# Tuning a nanobody against a type III secretion protein

The target is a type III secretion protein from Burkholderiaceae, possibly a single domain of it.

Target sequence: MQPDDDDDVAQLGRAVIDSIMGDRFDEAEALLERLCVARPAARSLLIFPVAIAIRRGRPQDALHLVNGLHEDERPDLKALCLHALGDPLWHSYAVEHQDSPDPDISKAMRGLLGIERQAHGFEPAR

Starting nanobody, numbered sequentially rather than by an antibody scheme: DVQLVESGGGLVQAGGSLRLSCAASGFTFSFLAEYWGRQAPGKGREWVSFIFRDESIIAYASSVKGRFTISRDNAKNTLYLQMNNLKPEDTALYYCAKLQLIRYPRLEFSWGQGTQVTVSS

In silico complex, binder last:
Amino acid sequence: MQPDDDDDVAQLGRAVIDSIMGDRFDEAEALLERLCVARPAARSLLIFPVAIAIRRGRPQDALHLVNGLHEDERPDLKALCLHALGDPLWHSYAVEHQDSPDPDISKAMRGLLGIERQAHGFEPAR
Amino acid sequence: DVQLVESGGGLVQAGGSLRLSCAASGFTFSFLAEYWGRQAPGKGREWVSFIFRDESIIAYASSVKGRFTISRDNAKNTLYLQMNNLKPEDTALYYCAKLQLIRYPRLEFSWGQGTQVTVSS
Repeated sequence: MQPDDDDDVAQLGRAVIDSIMGDRFDEAEALLERLCVARPAARSLLIFPVAIAIRRGRPQDALHLVNGLHEDERPDLKALCLHALGDPLWHSYAVEHQDSPDPDISKAMRGLLGIERQAHGFEPAR
Repeated sequence: DVQLVESGGGLVQAGGSLRLSCAASGFTFSFLAEYWGRQAPGKGREWVSFIFRDESIIAYASSVKGRFTISRDNAKNTLYLQMNNLKPEDTALYYCAKLQLIRYPRLEFSWGQGTQVTVSS
């Protein structure tokens, strides 16, 4: 096996994505668990289990996953989980991190803040 | 509001190479994965390759494995597909997609318009 775990891991990763896109969440969670066992580095992909928990209507479970990280890790996911919970702290958290030097984080925060405004800085058209 | 623009397609002889690019613009949310897909004339859409955000997992369709390489330049926010040893069967409209968590609870694909690749025999 051989490409050992590489082919198996690639097939598991594809299956995770396919199952999420097909809204097969029990399957997605089982496949993701298998992927993380086969490739522990995949645990850095917390956005998959976060997304699954949110789509199941369990955003508190998503927040618990993210709160297990070090304080400075993945503020984008924490803000997203707070937003999914309807917790108004999501806004303050997004504002705090909107200028992060990590472009993935700053873009996510600005996206949460600016969806309805389109970053014009003027009074919204609505 | 994410826009994806593919480039790098064209006409090439069998055995040749092309490199496709997919540039993202606009505001983006946290993404899970990025894809290349293709649609040949008269055929359904098929996935070609995907890459996870941190590049820990990369996958290819069996028809392109060993010939195509997906990669991402995070600094440029650009996805690439290097296509080598092209065959007439690779002729298709190639498009990129990004799977993103836009807002709770929605997962959405953002899709590009595609770039045509035509491989002559």

Nothing here is measured in a laboratory: all structures and binding effects are computational predictions.

## CDR3 and CDR2

The first design carries F109L. In the starting nanobody, our initial working design, Phe109 of CDR3 rests against the target's Met21. Predicted affinity is about the same, so the substitution is not kept. The pose shifts and Leu109 meets target Ile17 instead, apparently trading one hydrophobic contact for another.

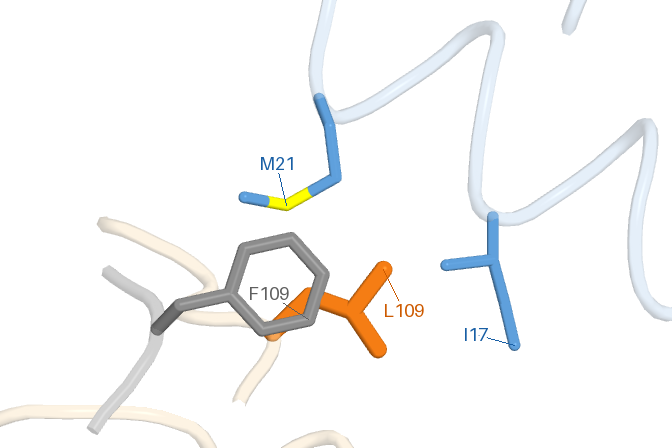
F109L beside target Ile17 and Met21, with the old side chain in gray, the new one in orange and target residues in blue. Here and below, any dashes link polar atoms that lie close in one sampled model; some don't hold up in repeat predictions, and the text doesn't count them.

I58S changes a CDR2 residue that has no consistent contact with the target. It scores level with the working design, and Ile58 stays. Serine finds no partner either, which probably explains why the switch to a small polar side chain matters so little.

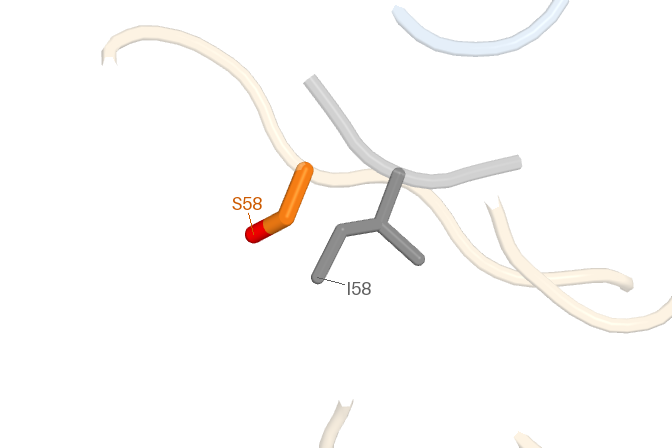
I58S, with no target residue near enough to draw.

L101P replaces a CDR3 leucine lying against target Ala51 and Leu80. Expected affinity hardly moves, and leucine is retained. Proline holds on to Leu80 but loses Ala51, while binder Ser30 gains a hydrogen bond to the backbone of target Asp104. Gains and losses across the interface may cancel out.

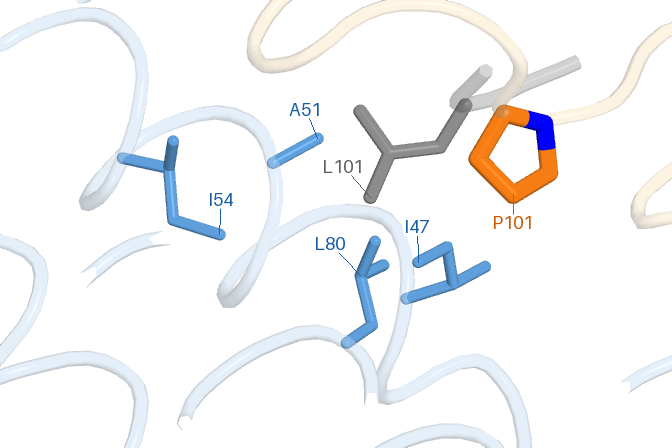
L101P with target Ile47, Ala51, Ile54 and Leu80.

## Across the three loops

T28S/F52Y/R106E alters every CDR. Binder Thr28 grazes target Lys107, Ala108 and Gly111, Phe52 sits among target Leu35, Leu45 and Phe48, and Arg106 brushes target Arg55. The design is predicted to bind worse and is dropped. It yields no reliable pose to inspect. Adding a hydroxyl at position 52 could be costly among nonpolar neighbors, but the substitutions cannot be separated here.

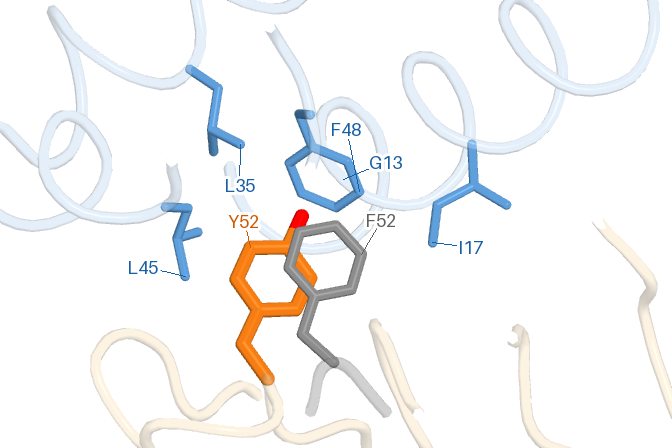
F52Y with target Gly13, Ile17, Leu35, Leu45 and Phe48.

L107Y enlarges a CDR3 residue that contacts target Ile20, Ala51 and Arg55. Predicted binding is essentially unchanged, so Leu107 remains. Tyrosine keeps those partners, adds target Met21, and hydrogen bonds to target Asp23 and the Ile20 backbone. Meanwhile, binder Tyr104 lets go of target Ile54 and Ala84, which may offset the gain. A better-connected residue need not make a better interface.

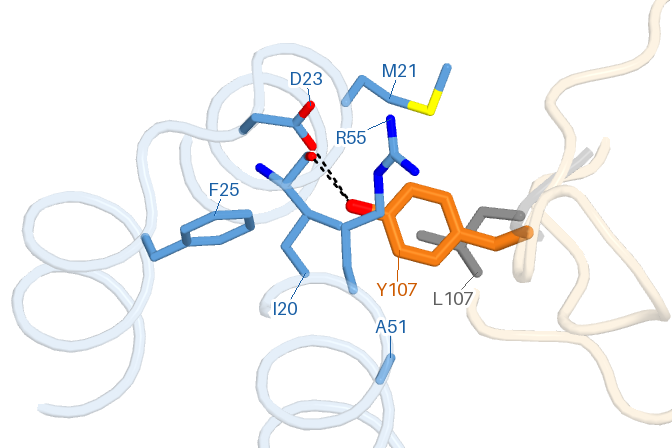
L107Y with target Ile20, Met21, Asp23, Phe25, Ala51 and Arg55.

F29S/L32I/F52Y pairs the same Phe52 substitution with changes in CDR1, where Phe29 skims target Ala108, Gly111 and Leu112, and Leu32 leans on target Ile47 and Phe48. The combination is expected to reduce affinity and is set aside. Again, the nanobody cannot be placed with confidence. Suspicion falls on the recurring F52Y, although losing the Phe29 ring could also contribute.

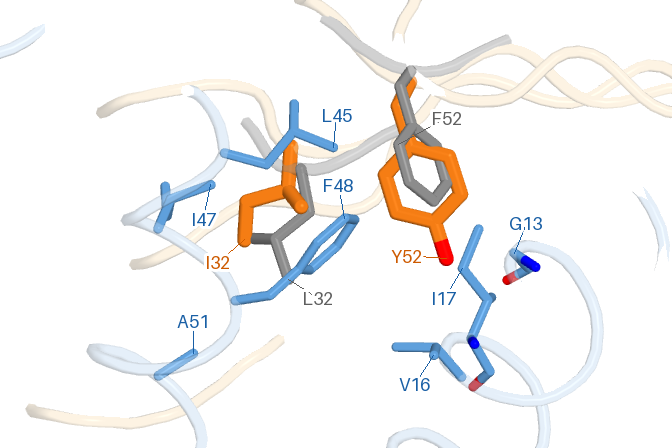
F52Y and L32I, laid onto the earlier design's pose, with target Gly13, Val16, Ile17, Leu45, Ile47, Phe48 and Ala51.

## The middle of CDR3

R103I exchanges a charged binder residue, which makes no lasting target contact, for a hydrophobic one. It is predicted to bind better and becomes the working design. Ile103 has no stable partner either, so its own contacts do not explain the result. The effect may be indirect: in CDR1, Phe29 now meets target Asp76 and Ala108, and Ser30 meets target Ile47, although binder Leu99 loses target Met21.

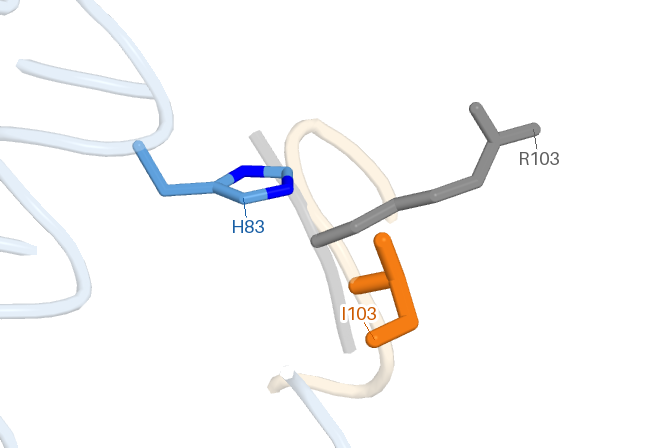
R103I near target His83.

P105G removes a rigid proline from the binder, where it now only lightly touches target Arg55. This substitution is expected to enhance affinity and is carried forward with R103I. Gly105 just grazes target Ala51, Ile54 and Arg55, but the pose shifts. Binder Thr28 forms a backbone-to-backbone hydrogen bond with target Ala108, and Phe29 moves from target Asp76 and Ala108 to Gly111 and Ile115. Glycine's small size and backbone freedom plausibly let the nanobody settle differently.

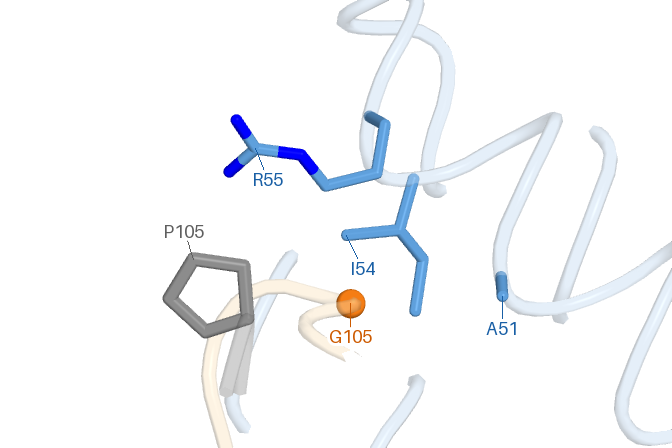
P105G, with the old binder laid onto the new pose, beside target Ala51, Ile54 and Arg55.

I57W/L99G/G105V changes that glycine along with Ile57, which now lies against target Arg39 and Ala42, and Leu99, which contacts target Ile17. It scores far below the working design and is discarded. With no dependable pose, the reasons are tentative. Tryptophan may crowd CDR2, glycine at 99 gives up a hydrophobic side chain, and branched valine may restrict the loop.

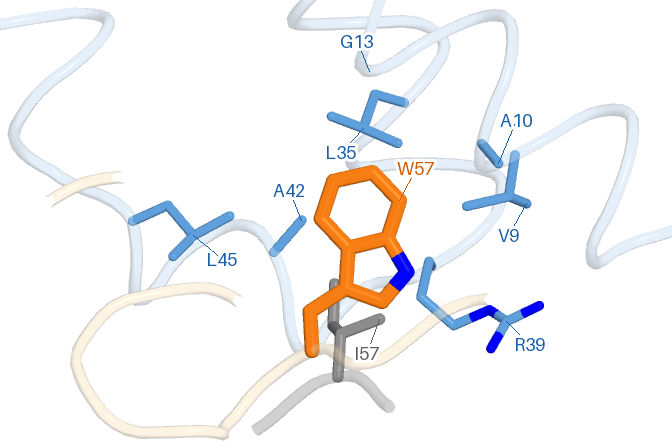
I57W with target Val9, Ala10, Gly13, Leu35, Arg39, Ala42 and Leu45.

Next comes F27M/I103D/Y104D. In the current pose, Phe27 contacts target Gly111, Ile103 reaches target His83 and Ile115, and Tyr104 rests on that same histidine while its backbone hydrogen bonds to target Arg55. The design is predicted to bind far worse and is not kept. Met27 has no regular partner, Asp103 only skims target Leu80, His83 and Leu112, and Asp104 brushes target Ile54 and Arg55. The backbone bond from binder Thr28 also disappears. Carboxylates are costly to pull out of water and likely suit this largely nonpolar surface poorly, though F27M may share the blame.

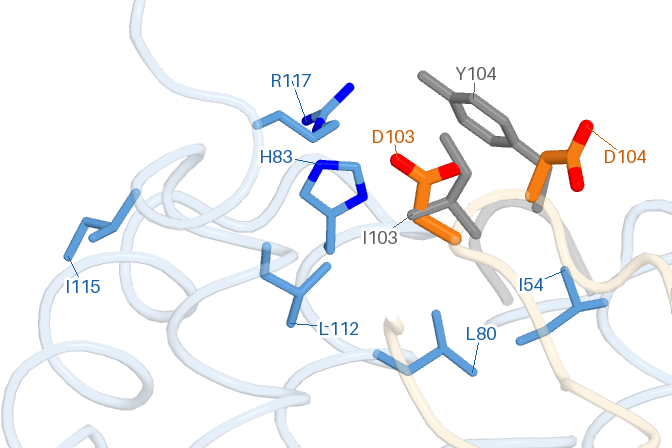
I103D and Y104D with target Ile54, Leu80, His83, Leu112, Ile115 and Arg117.

## Around target Arg74 and Leu80

R53Q neutralizes a CDR2 arginine that forms a salt bridge with target Asp76 but also sits near the positive charge of target Arg74. Predicted affinity holds steady, and Arg53 stays. Glutamine gives up the salt bridge and hydrogen bonds to Arg74, so relief from repulsion may balance the lost attraction.

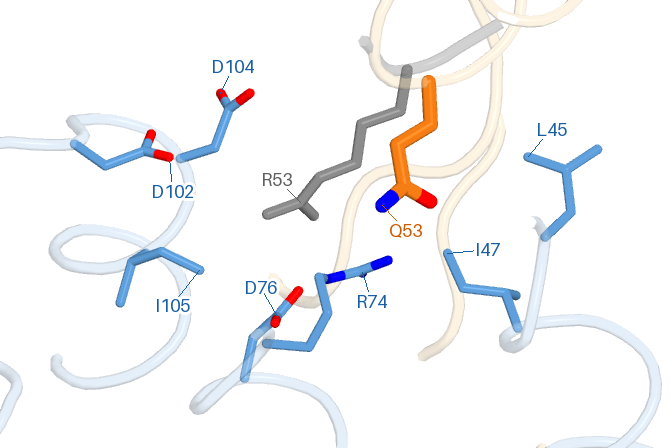
R53Q with target Leu45, Ile47, Arg74, Asp76, Asp102, Asp104 and Ile105.

L101R/I102M/R106M returns to CDR3. Leu101 nestles among target Ile47, Ala51 and Leu80, while Ile102 and Arg106 make glancing contact with target Leu80 and Arg55, respectively. The set is expected to reduce affinity sharply and is rejected. No trustworthy pose emerges. A charge in the hydrophobic site at position 101, where nonpolar proline is tolerated, is a plausible cause, but it is not tested alone.

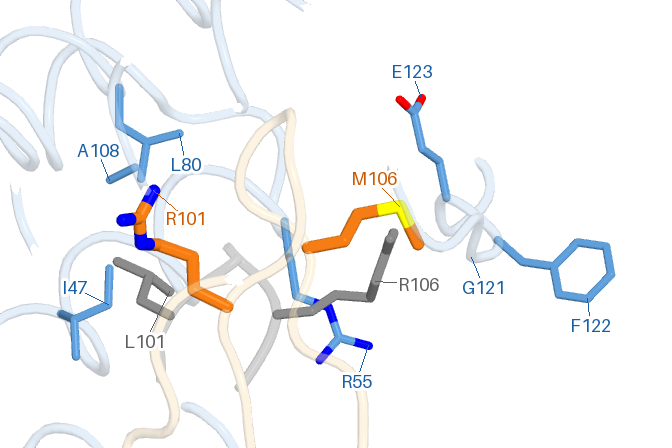
L101R and R106M with target Ile47, Arg55, Leu80, Ala108, Gly121, Phe122 and Glu123.

S30T/L32I/E108L spans CDR1 and CDR3. Ser30 hydrogen bonds to target Arg74 and Asp76, Leu32 contacts target Leu45, Ile47 and Phe48, and Glu108 has no consistent partner. The combination scores above the working design and replaces it. Thr30 makes only light contacts, including with target Arg74 and Asp76, Ile32 keeps target Ile47 and Phe48, and Leu108 remains unengaged. Other CDR1 contacts are lost, among them the Thr28 backbone bond. The contacts do not explain the gain, and no single substitution can take the credit.

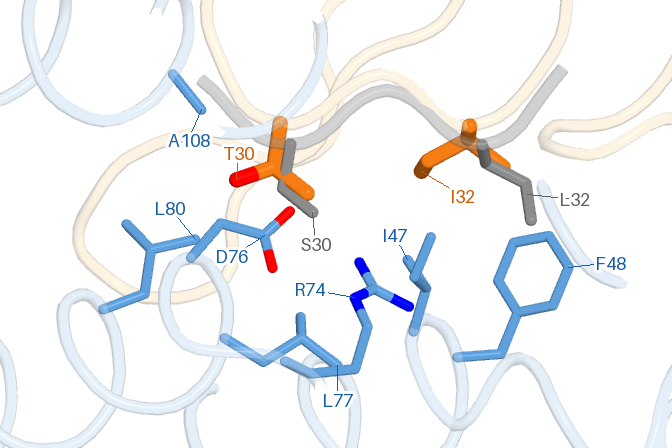
S30T and L32I with target Ile47, Phe48, Arg74, Asp76, Leu77, Leu80 and Ala108.

## Along the target from Ala41 to Arg55

G105L adds a side chain where the binder's glycine lightly touches target Ala51, Ile54 and Arg55. It is predicted to bind far worse, so glycine stays. Leu105 does contact target Ile54 and Leu80, but the pose shifts. Binder Phe29 loses target Ile115, Phe50 loses target Val9, and Trp47 loses its hydrogen bond to target Asp7. Together with the proline and valine designs, this suggests that position 105 needs to be small or flexible for the rest of the interface to fit.

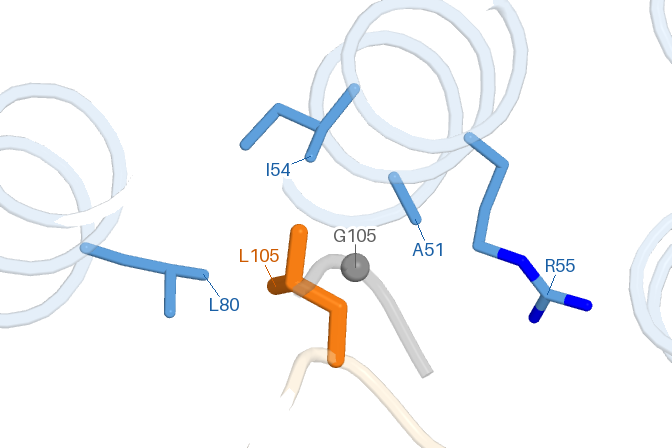
G105L with target Ala51, Ile54, Arg55 and Leu80.

F52H/S56G/R106S changes Phe52, which lies against target Leu45 and Phe48, Ser56, which contacts target Ala41 and Leu45, and Arg106, which grazes target Arg55. It scores below the working design and is not adopted. His52 retains only target Leu45, and Gly56 makes no lasting contact. Ser106 gains a hydrogen bond to target Arg55, and Thr30 gains one to target Asp76. These new bonds seem not to repay the thinner packing in CDR2, though the individual effects are unresolved.

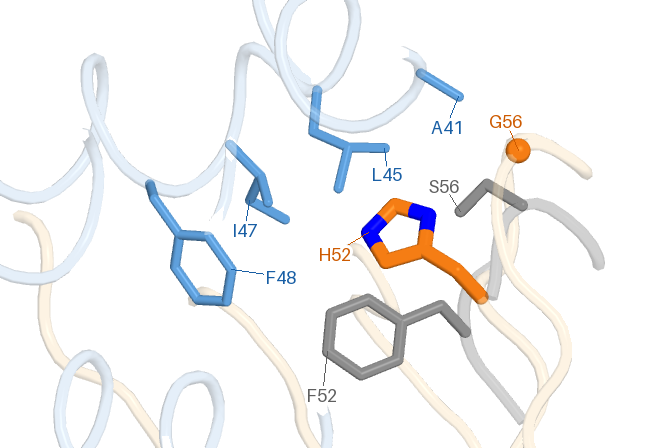
F52H and S56G with target Ala41, Leu45, Ile47 and Phe48.

## The whole interface

The top-ranked design in the series carries S30T/L32I/R103I/P105G/E108L. It is predicted to bind far better than the start, with a confidently modelled interface.

Final sequence: DVQLVESGGGLVQAGGSLRLSCAASGFTFTFIAEYWGRQAPGKGREWVSFIFRDESIIAYASSVKGRFTISRDNAKNTLYLQMNNLKPEDTALYYCAKLQLIIYGRLLFSWGQGTQVTVSS

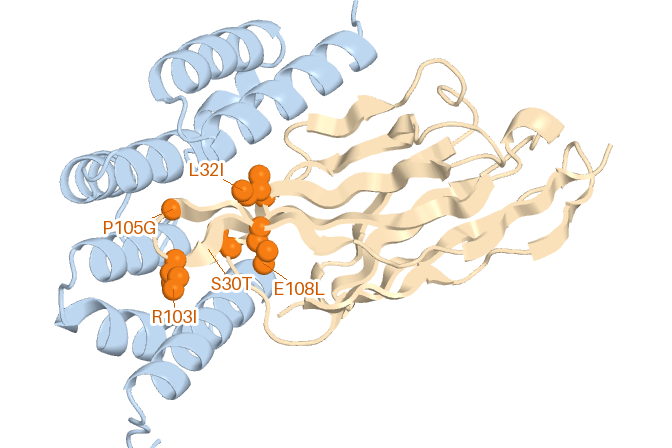
The final complex, with the target in pale blue, the binder in pale orange and side chains that differ from the start as orange spheres.

The predictions favor broad hydrophobic coverage of the target's helices. Binder Ile32, Phe52 and Leu101 cover the patch formed by target Leu45, Ile47, Phe48, Ala51 and Leu80. Binder Leu99, Leu107 and Phe109 gather around target Ile17, while Phe29, Ile103 and Tyr104 engage the target's His83, Gly111 and Ile115 region. Aliphatic or aromatic side chains suit these positions, with some latitude at 101, 107 and 109 when varied in the starting design.

Polar contacts complete the modelled site. Binder Arg53 forms salt bridges with target Asp76 and Asp104, though glutamine does about as well where tried. In the framework, Lys65 and Arg72 pair with target Asp6 and Asp104, respectively, and Trp47 hydrogen bonds to target Asp7.

The clearest predicted preferences, each isolated by a single substitution, are glycine over proline or leucine at 105 and isoleucine over arginine at 103. Less directly, the combined substitutions argue against charges at 101, 103 and 104, more polar rings at 52, and stripping the side chain from 99. Above all, the predictions favor side chains that let all three loops sit well together over those that gain a local contact at the expense of the overall fit.